# Design review: a minibinder against Prp

The target was the ribosomal processing cysteine protease Prp from a Clostridiales bacterium.

Target sequence: MIRVFVQYGQDGLIREFAVKGHAGHGEAGRDIVCAAVSAVAQTAVIGLTDVVGICPKMVQKDGLLHCILPDGMSEREQAMAGTVLRTMFAGLKSIKCGYPNLLSIVEREVD

Starting minibinder: SEEVEEIRESFDETIEFADVKSLRNFYLFEFEEYAEELDSEEFDEALEELAEADDKEEVREAVDKALEILEQ

In silico complex, binder last:
Amino acid sequence: MIRVFVQYGQDGLIREFAVKGHAGHGEAGRDIVCAAVSAVAQTAVIGLTDVVGICPKMVQKDGLLHCILPDGMSEREQAMAGTVLRTMFAGLKSIKCGYPNLLSIVEREVD
Amino acid sequence: SEEVEEIRESFDETIEFADVKSLRNFYLFEFEEYAEELDSEEFDEALEELAEADDKEEVREAVDKALEILEQ
Repeated sequence: MIRVFVQYGQDGLIREFAVKGHAGHGEAGRDIVCAAVSAVAQTAVIGLTDVVGICPKMVQKDGLLHCILPDGMSEREQAMAGTVLRTMFAGLKSIKCGYPNLLSIVEREVD
Repeated sequence: SEEVEEIRESFDETIEFADVKSLRNFYLFEFEEYAEELDSEEFDEALEELAEADDKEEVREAVDKALEILEQ
């Protein structure tokens, strides 16, 4: 199962996300769903770096992508990053609708 | 024990840049995967300690405790 973590700040913006999936042989269609989730998440990171122009704090290892928005973003950067990450999350939820047994999503809020 | 080593390595890296709230909530998410299968009061206690952690040292102690239980 692929596991998605999303954490919101007090402003309601997504401040942090992680995607964790186990590599290897599994259920039918898992490789396709893993690729789809990875493409959506990695495109969001590219949006943060190349379109918004910010440098998120990240860990990327076997089966883990963990991304935290940097401190000190301008109001404009926060709005743009928020749009990128909300778009990412809408895409991940759409994948979950098609494959509900292959994707798990946890949302948390931080003050 | 390969899974535990992967978690320990990523934790050692993440603690360098994430704040206490990020660490606490992410590692609660990380350990949720094991809580139901393990059915361990000791593990549940470690997760409660993690949920209540107020600084990085308390997070490290709770995460280390959880990882040690997973290695048993």

All structures and binding effects described here came from computational prediction, not from experiments.

## 1. F17V, A18T, K21T and E33H

In the starting binder, F17 in helix 1 lay against target K57, M58, V59 and I68, and loop residue A18 grazed I68. In helix 2, K21 touched target V110, and E33 formed salt bridges with target R3 and K20.

Together, the mutations were predicted to be damaging. V17 reached only target K57, T21 left V110, and H33 lost the salt bridges, although T18 settled against I68. Reduced hydrophobic coverage and charge pairing may both have contributed.

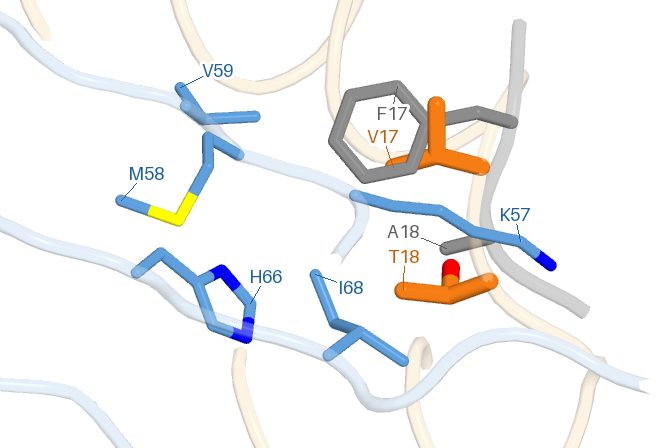
F17V and A18T near target K57, V59 and I68, with old side chains gray, new ones orange and target residues blue. In every panel, a dashed line is a polar contact in that particular model; the description keeps to bonds found in a majority of the models.

## 2. F29Y

Binder F29, in helix 2, packed against target strand residues R3, V4, F5 and V106, with a backbone hydrogen bond to R3.

This design was expected to be a far weaker binder. Y29 still hydrogen-bonded to target R3 but no longer packed against R3 or V4, and binder N25 lost contact with target F5. The site probably had little room for an added polar hydroxyl.

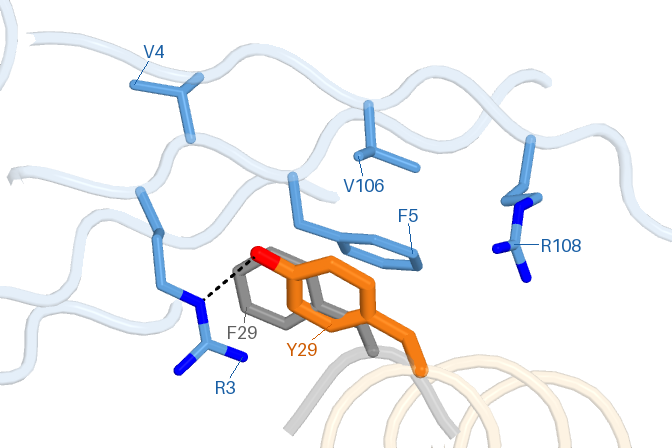
F29Y beside target R3, V4, F5 and V106.

## 3. E3R, A18R, N25M and E33T

Binder E3 and A18 only brushed target H22 and I68, respectively. In helix 2, N25 rested on target F5 and hydrogen-bonded to Q7, while E33 paired with target R3 and K20.

The combination was predicted to be severely damaging, and no reliable bound arrangement emerged. Removing polar partners while adding arginines opposite a basic surface was a plausible cause, but there were no contacts to confirm it.

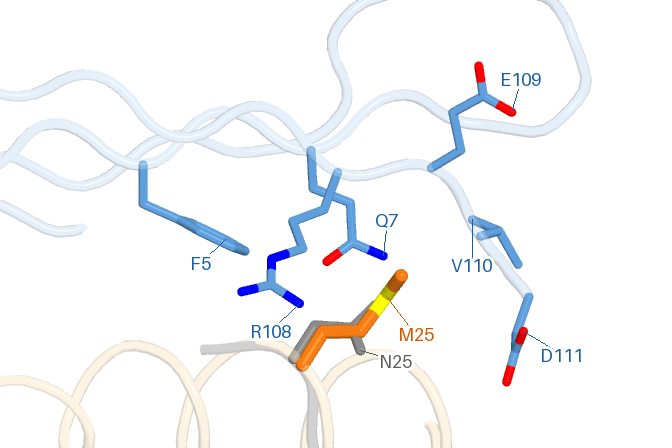
N25M near target F5, Q7 and R108.

## 4. K21S

Binder K21 touched V110 in the target's C-terminal loop.

Serine there was predicted to be advantageous, and this became the working design. S21 kept the same contact, so the contacts did not explain the gain. Shedding a long, flexible, positive side chain may have helped.

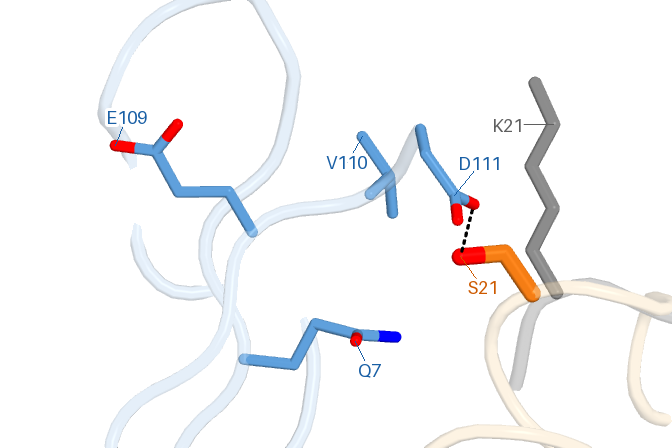
K21S beside target Q7, V110 and D111.

## 5. V4A, Y27T, E30L and E71A

Binder E30, in helix 2, formed a salt bridge with target K20. Binder V4, Y27 and E71 had no consistent contact with the target.

The result was expected to be a stronger binder and became the working design, retaining K21S. L30 packed against target K20, which binder F29 now reached too, while binder E13 lost contact with target V59. Leucine may have suited the hydrocarbon stem of the lysine, whose charge still had binder E33 as a partner. The other new residues stayed off the interface, but no mutation was tested alone to assign credit.

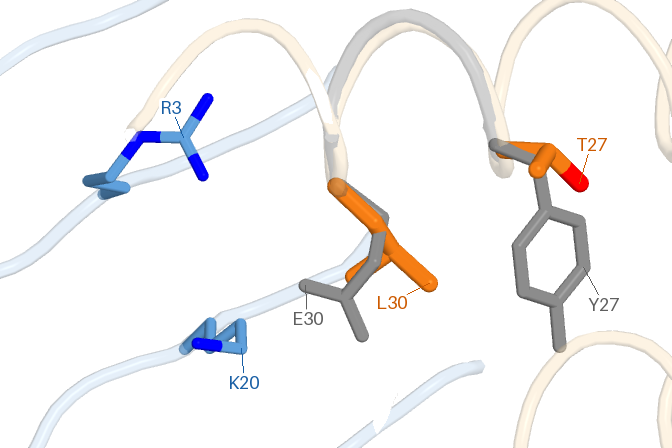
E30L and Y27T, with target R3 and K20.

## 6. E3P

In the working design, binder E3 sat at the start of helix 1 without a stable target contact.

Proline was predicted to be tolerated, with no clear gain, and was not kept. P3 also stayed clear of the target. Proline often fits a helix's first turn, where its missing backbone NH costs little.

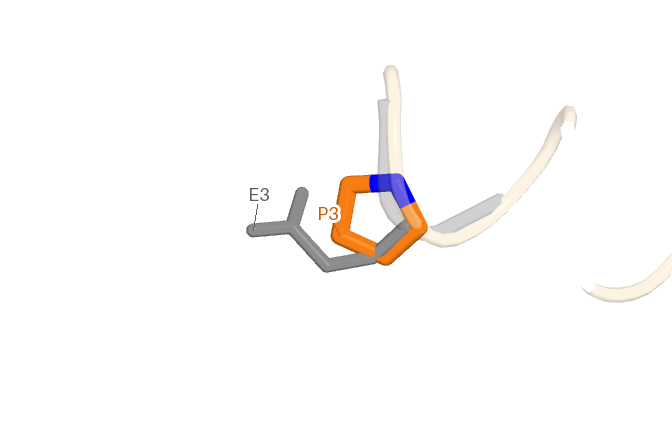
E3P, with no target residue close enough to draw.

## 7. E9Q, S21M, L30V and E33W

Binder E9 grazed target K61, S21 touched V110, L30 packed against K20, and E33 paired with R3 and K20.

A far weaker binder was expected from this set. M21 spread across target Q7, V110 and D111, and W33 lay against R3 and H22. However, the salt bridges at position 33 disappeared, V30 no longer reached target K20, and binder N25 stopped packing on target Q7. The added bulk apparently could not replace these interactions.

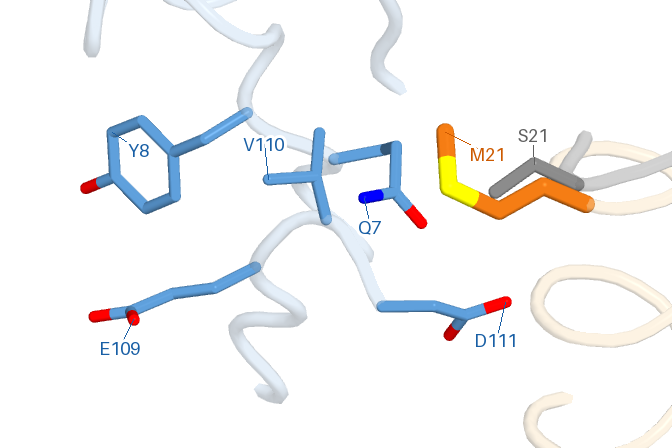
S21M near target Q7, V110 and D111.

## 8. E61S

Binder E61, in helix 4, made no lasting contact with the target.

The mutation was predicted to be neutral, and the working design stayed as it was. S61 likewise lay away from the interface, probably explaining the indifference.

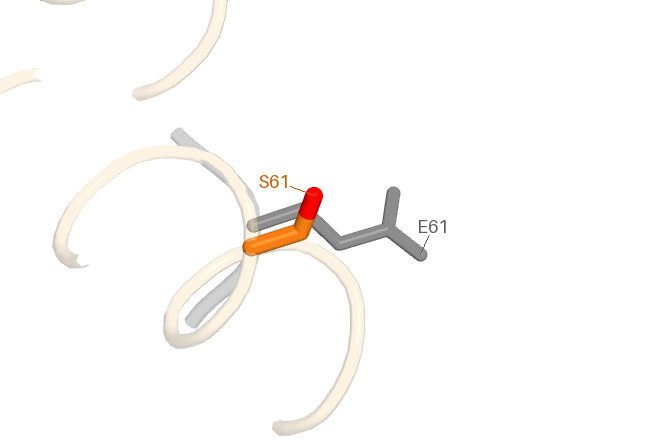
E61S, with no target residue within drawing range.

## 9. F17I

Binder F17 covered target K57, V59 and I68 and made a backbone hydrogen bond to K57.

Isoleucine was predicted to be tolerated but was not carried forward. I17 still packed on target K57 and I68, losing V59 and the hydrogen bond. Meanwhile, binder E13 picked up target V59 and binder E9 paired with target K61. These gains may have offset the losses, and an aromatic ring did not appear essential here.

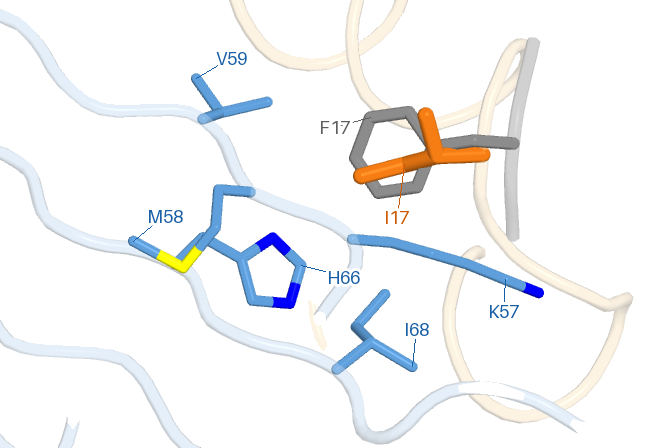
F17I against target K57, V59 and I68.

## 10. F17M, F26I, L30Q and E33D

Binder F26, in helix 2, covered target F5, A18, L64 and H66. Binder F17 occupied the patch around target V59, L30 lay on K20, and E33 paired with R3 and K20.

This design was expected to be a weaker binder. I26 lost target A18 and L64, Q30 only skimmed K20 and L64, and M17 exchanged I68 for M58. D33 preserved the salt bridges, so poorer hydrophobic packing seemed the likelier cause.

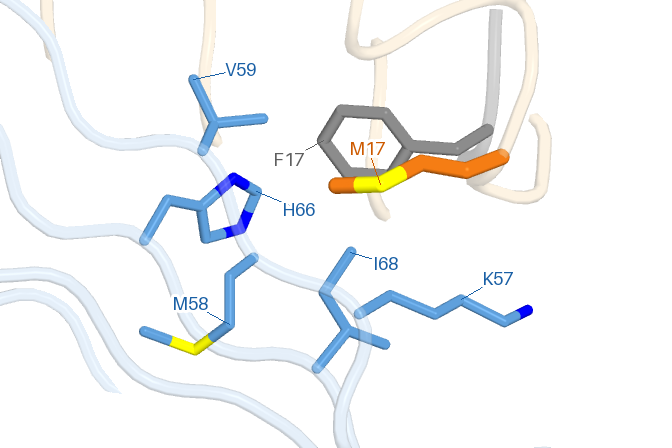
F17M near target K57, M58, V59 and I68.

## 11. E13S, T14I, F29M and E32A

Binder E13 and E32 formed salt bridges with target K61 and R108, respectively, and T14 grazed H66. Binder F29 sat among target R3, V4, F5, K20 and V106.

The prediction was that these mutations would be highly damaging. S13 touched target V59 and I14 packed on H66, but the bridges to K61 and R108 were gone. M29 lost target V4 and K20, and binder E33 also let go of K20. Flexible methionine may have filled the site less well than a flat ring, though the lost charges could have mattered as much.

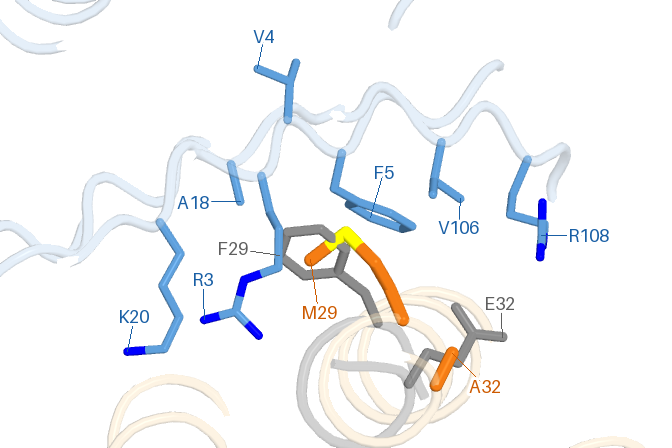
F29M and E32A, with target R3, F5, K20, V106 and R108.

## 12. S22V

Binder S22, early in helix 2, hydrogen-bonded to target E16.

Valine was predicted to be damaging. V22 packed against target E16 and I68, and binder S21 gained a hydrogen bond to target Q7. Valine has no hydroxyl, so it probably crowded the E16 carboxylate while depriving it of a partner.

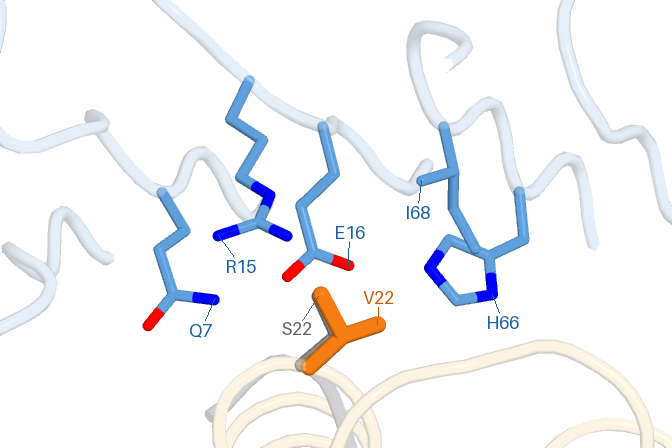
S22V beside target E16 and I68.

## 13. E13D, A18V, N25Y and F29E

Binder E13 paired with target K61, and binder A18 brushed target I68. Binder N25 touched target F5, Q7 and R108, hydrogen-bonding to Q7, while F29 filled the neighboring site around F5 and V106.

The design was expected to be a much weaker binder, and its placement on the target was uncertain. Putting a carboxylate into the hydrophobic site was a likely liability, as was the bulk of Y25, but their effects could not be separated.

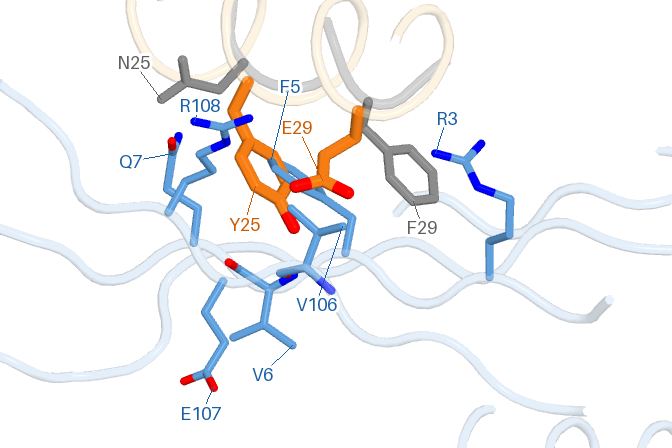
F29E and N25Y near target R3, F5, Q7 and R108, with the variant laid onto the working design's pose.

## 14. E9Y, S21G, N25R and E32K

Binder E9 lightly touched target K61, and S21 rested on V110. Binder N25 hydrogen-bonded to target Q7 and lay against F5 and R108, the salt-bridge partner of binder E32.

These mutations were predicted to be strongly damaging. R25 kept the hydrogen bond and paired with target E16, but left F5 and brought positive charge close to R108. G21 and K32 had no stable contacts, and binder F29 lost its backbone bond to target R3. Charge repulsion and a helix loosened by glycine may have outweighed new contacts from helix 1 to target K20.

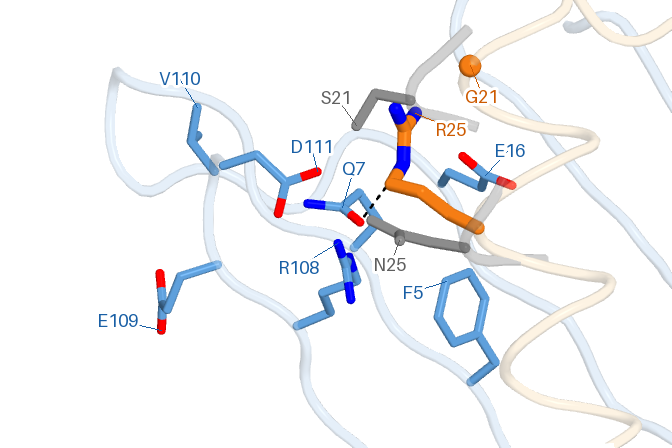
N25R and S21G near target Q7, E16, R108 and V110.

## 15. A18G, F26L, F29I and E33Q

Binder F26 and F29 both packed on target F5 and its neighbors. Binder A18 grazed target I68, and E33 paired with target R3 and K20.

A much weaker binder was expected, with no dependable pose. Although leucine and isoleucine are hydrophobic, they may have been too small or wrongly shaped to replace the rings. The neutralized charge and more flexible loop could also have contributed.

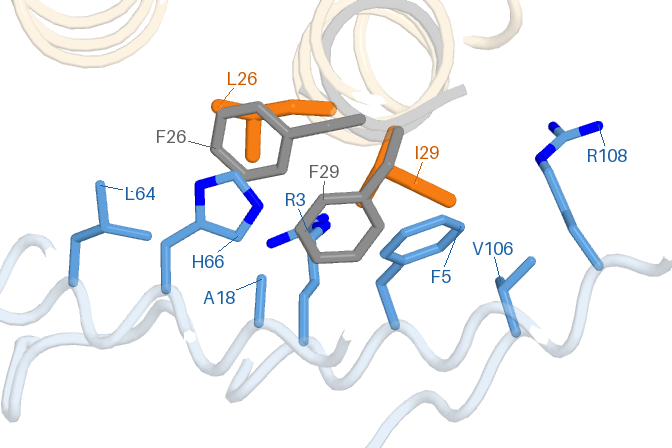
F29I and F26L near target F5, L64, H66 and V106.

## 16. F29D

Binder F29 contacted target R3, V4, F5, K20 and V106, its backbone hydrogen-bonding to R3.

Aspartate alone was predicted to be severely damaging. D29 formed a salt bridge with target R3 but retained packing only on F5, and binder E33 lost its own bridge to R3. The mutation apparently gave up a well-filled hydrophobic site merely to change the arginine's partner.

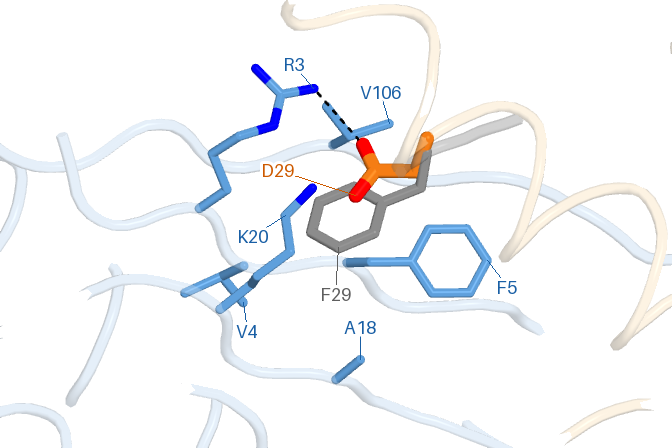
F29D beside target R3, F5, K20 and V106.

## 17. F17Y, S21N, F26M and T27R

Binder F17 covered target K57, V59 and I68, S21 touched V110, and F26 lay on F5, A18, L64 and H66. Binder T27 had no regular target contact.

This combination was expected to be a far weaker binder. M26 and N21 kept the same partners, and R27 stayed off the interface. Y17 lost target V59 and the backbone bond to K57, binder N25 stopped packing on target Q7, and binder E6 approached the like-charged target D62. The contacts only partly explained so large a drop, especially as F17I had tolerated the same losses at position 17.

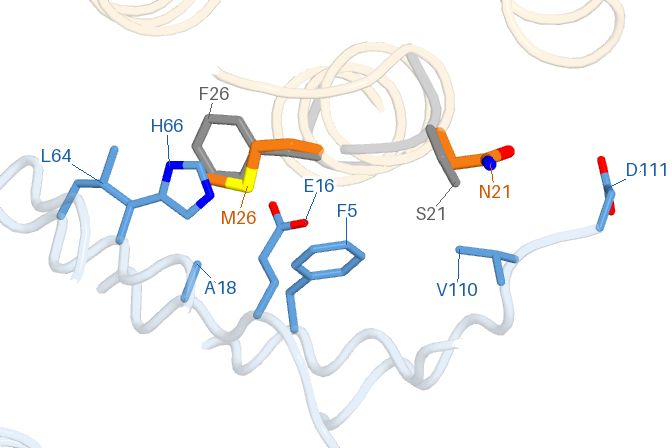
F26M and S21N near target F5, L64, H66 and V110.

## The best design

Design 5 was the best overall and was expected to be a stronger binder than the start. It carried V4A, K21S, Y27T, E30L and E71A.

Final sequence: SEEAEEIRESFDETIEFADVSSLRNFTLFLFEEYAEELDSEEFDEALEELAEADDKEEVREAVDKALEILAQ

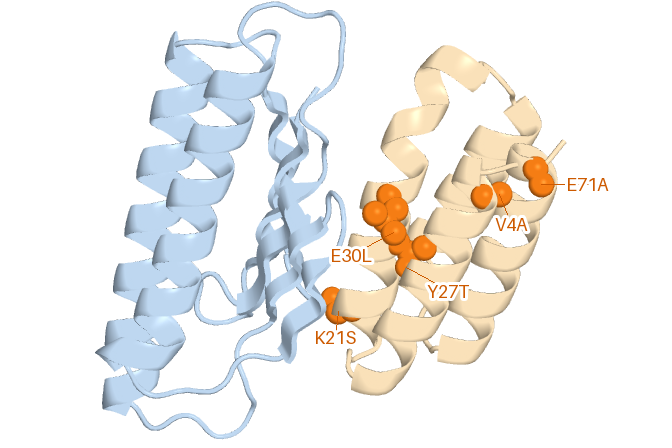
The final complex, with the target pale blue, the binder pale orange and side chains differing from the start as orange spheres.

## What the predictions favored

The predictions favored a hydrophobic center on the target's strands, supplied mainly by binder helix 2. Phenylalanine at binder position 29, against target R3, F5 and V106, had the clearest support: tyrosine and aspartate were each predicted to be highly damaging alone. Binder F26, over target F5, A18, L64 and H66, also looked worth keeping, though it was only replaced in combinations. Binder position 17 accepted phenylalanine or isoleucine against target K57 and I68, and L30 against target K20 belonged to a favorable set.

Around that center, the models favored small polar residues: binder S21 beside target V110, S22 bonding to E16, and N25 bonding to Q7. Acidic binder residues met the basic rim, with E13 at target K61, E32 at R108, and E33 at R3 and K20. Binder R24 paired with target D111. Evidence for N25 and these glutamates came only from combined mutations, and R24 was never varied.

The predictions argued against adding polarity at binder position 29, replacing the hydroxyl at position 22 with a nonpolar group, and, less certainly, bringing positive charge near target R108. Single mutations away from the interface, at binder positions 3 and 61, offered no predicted gain.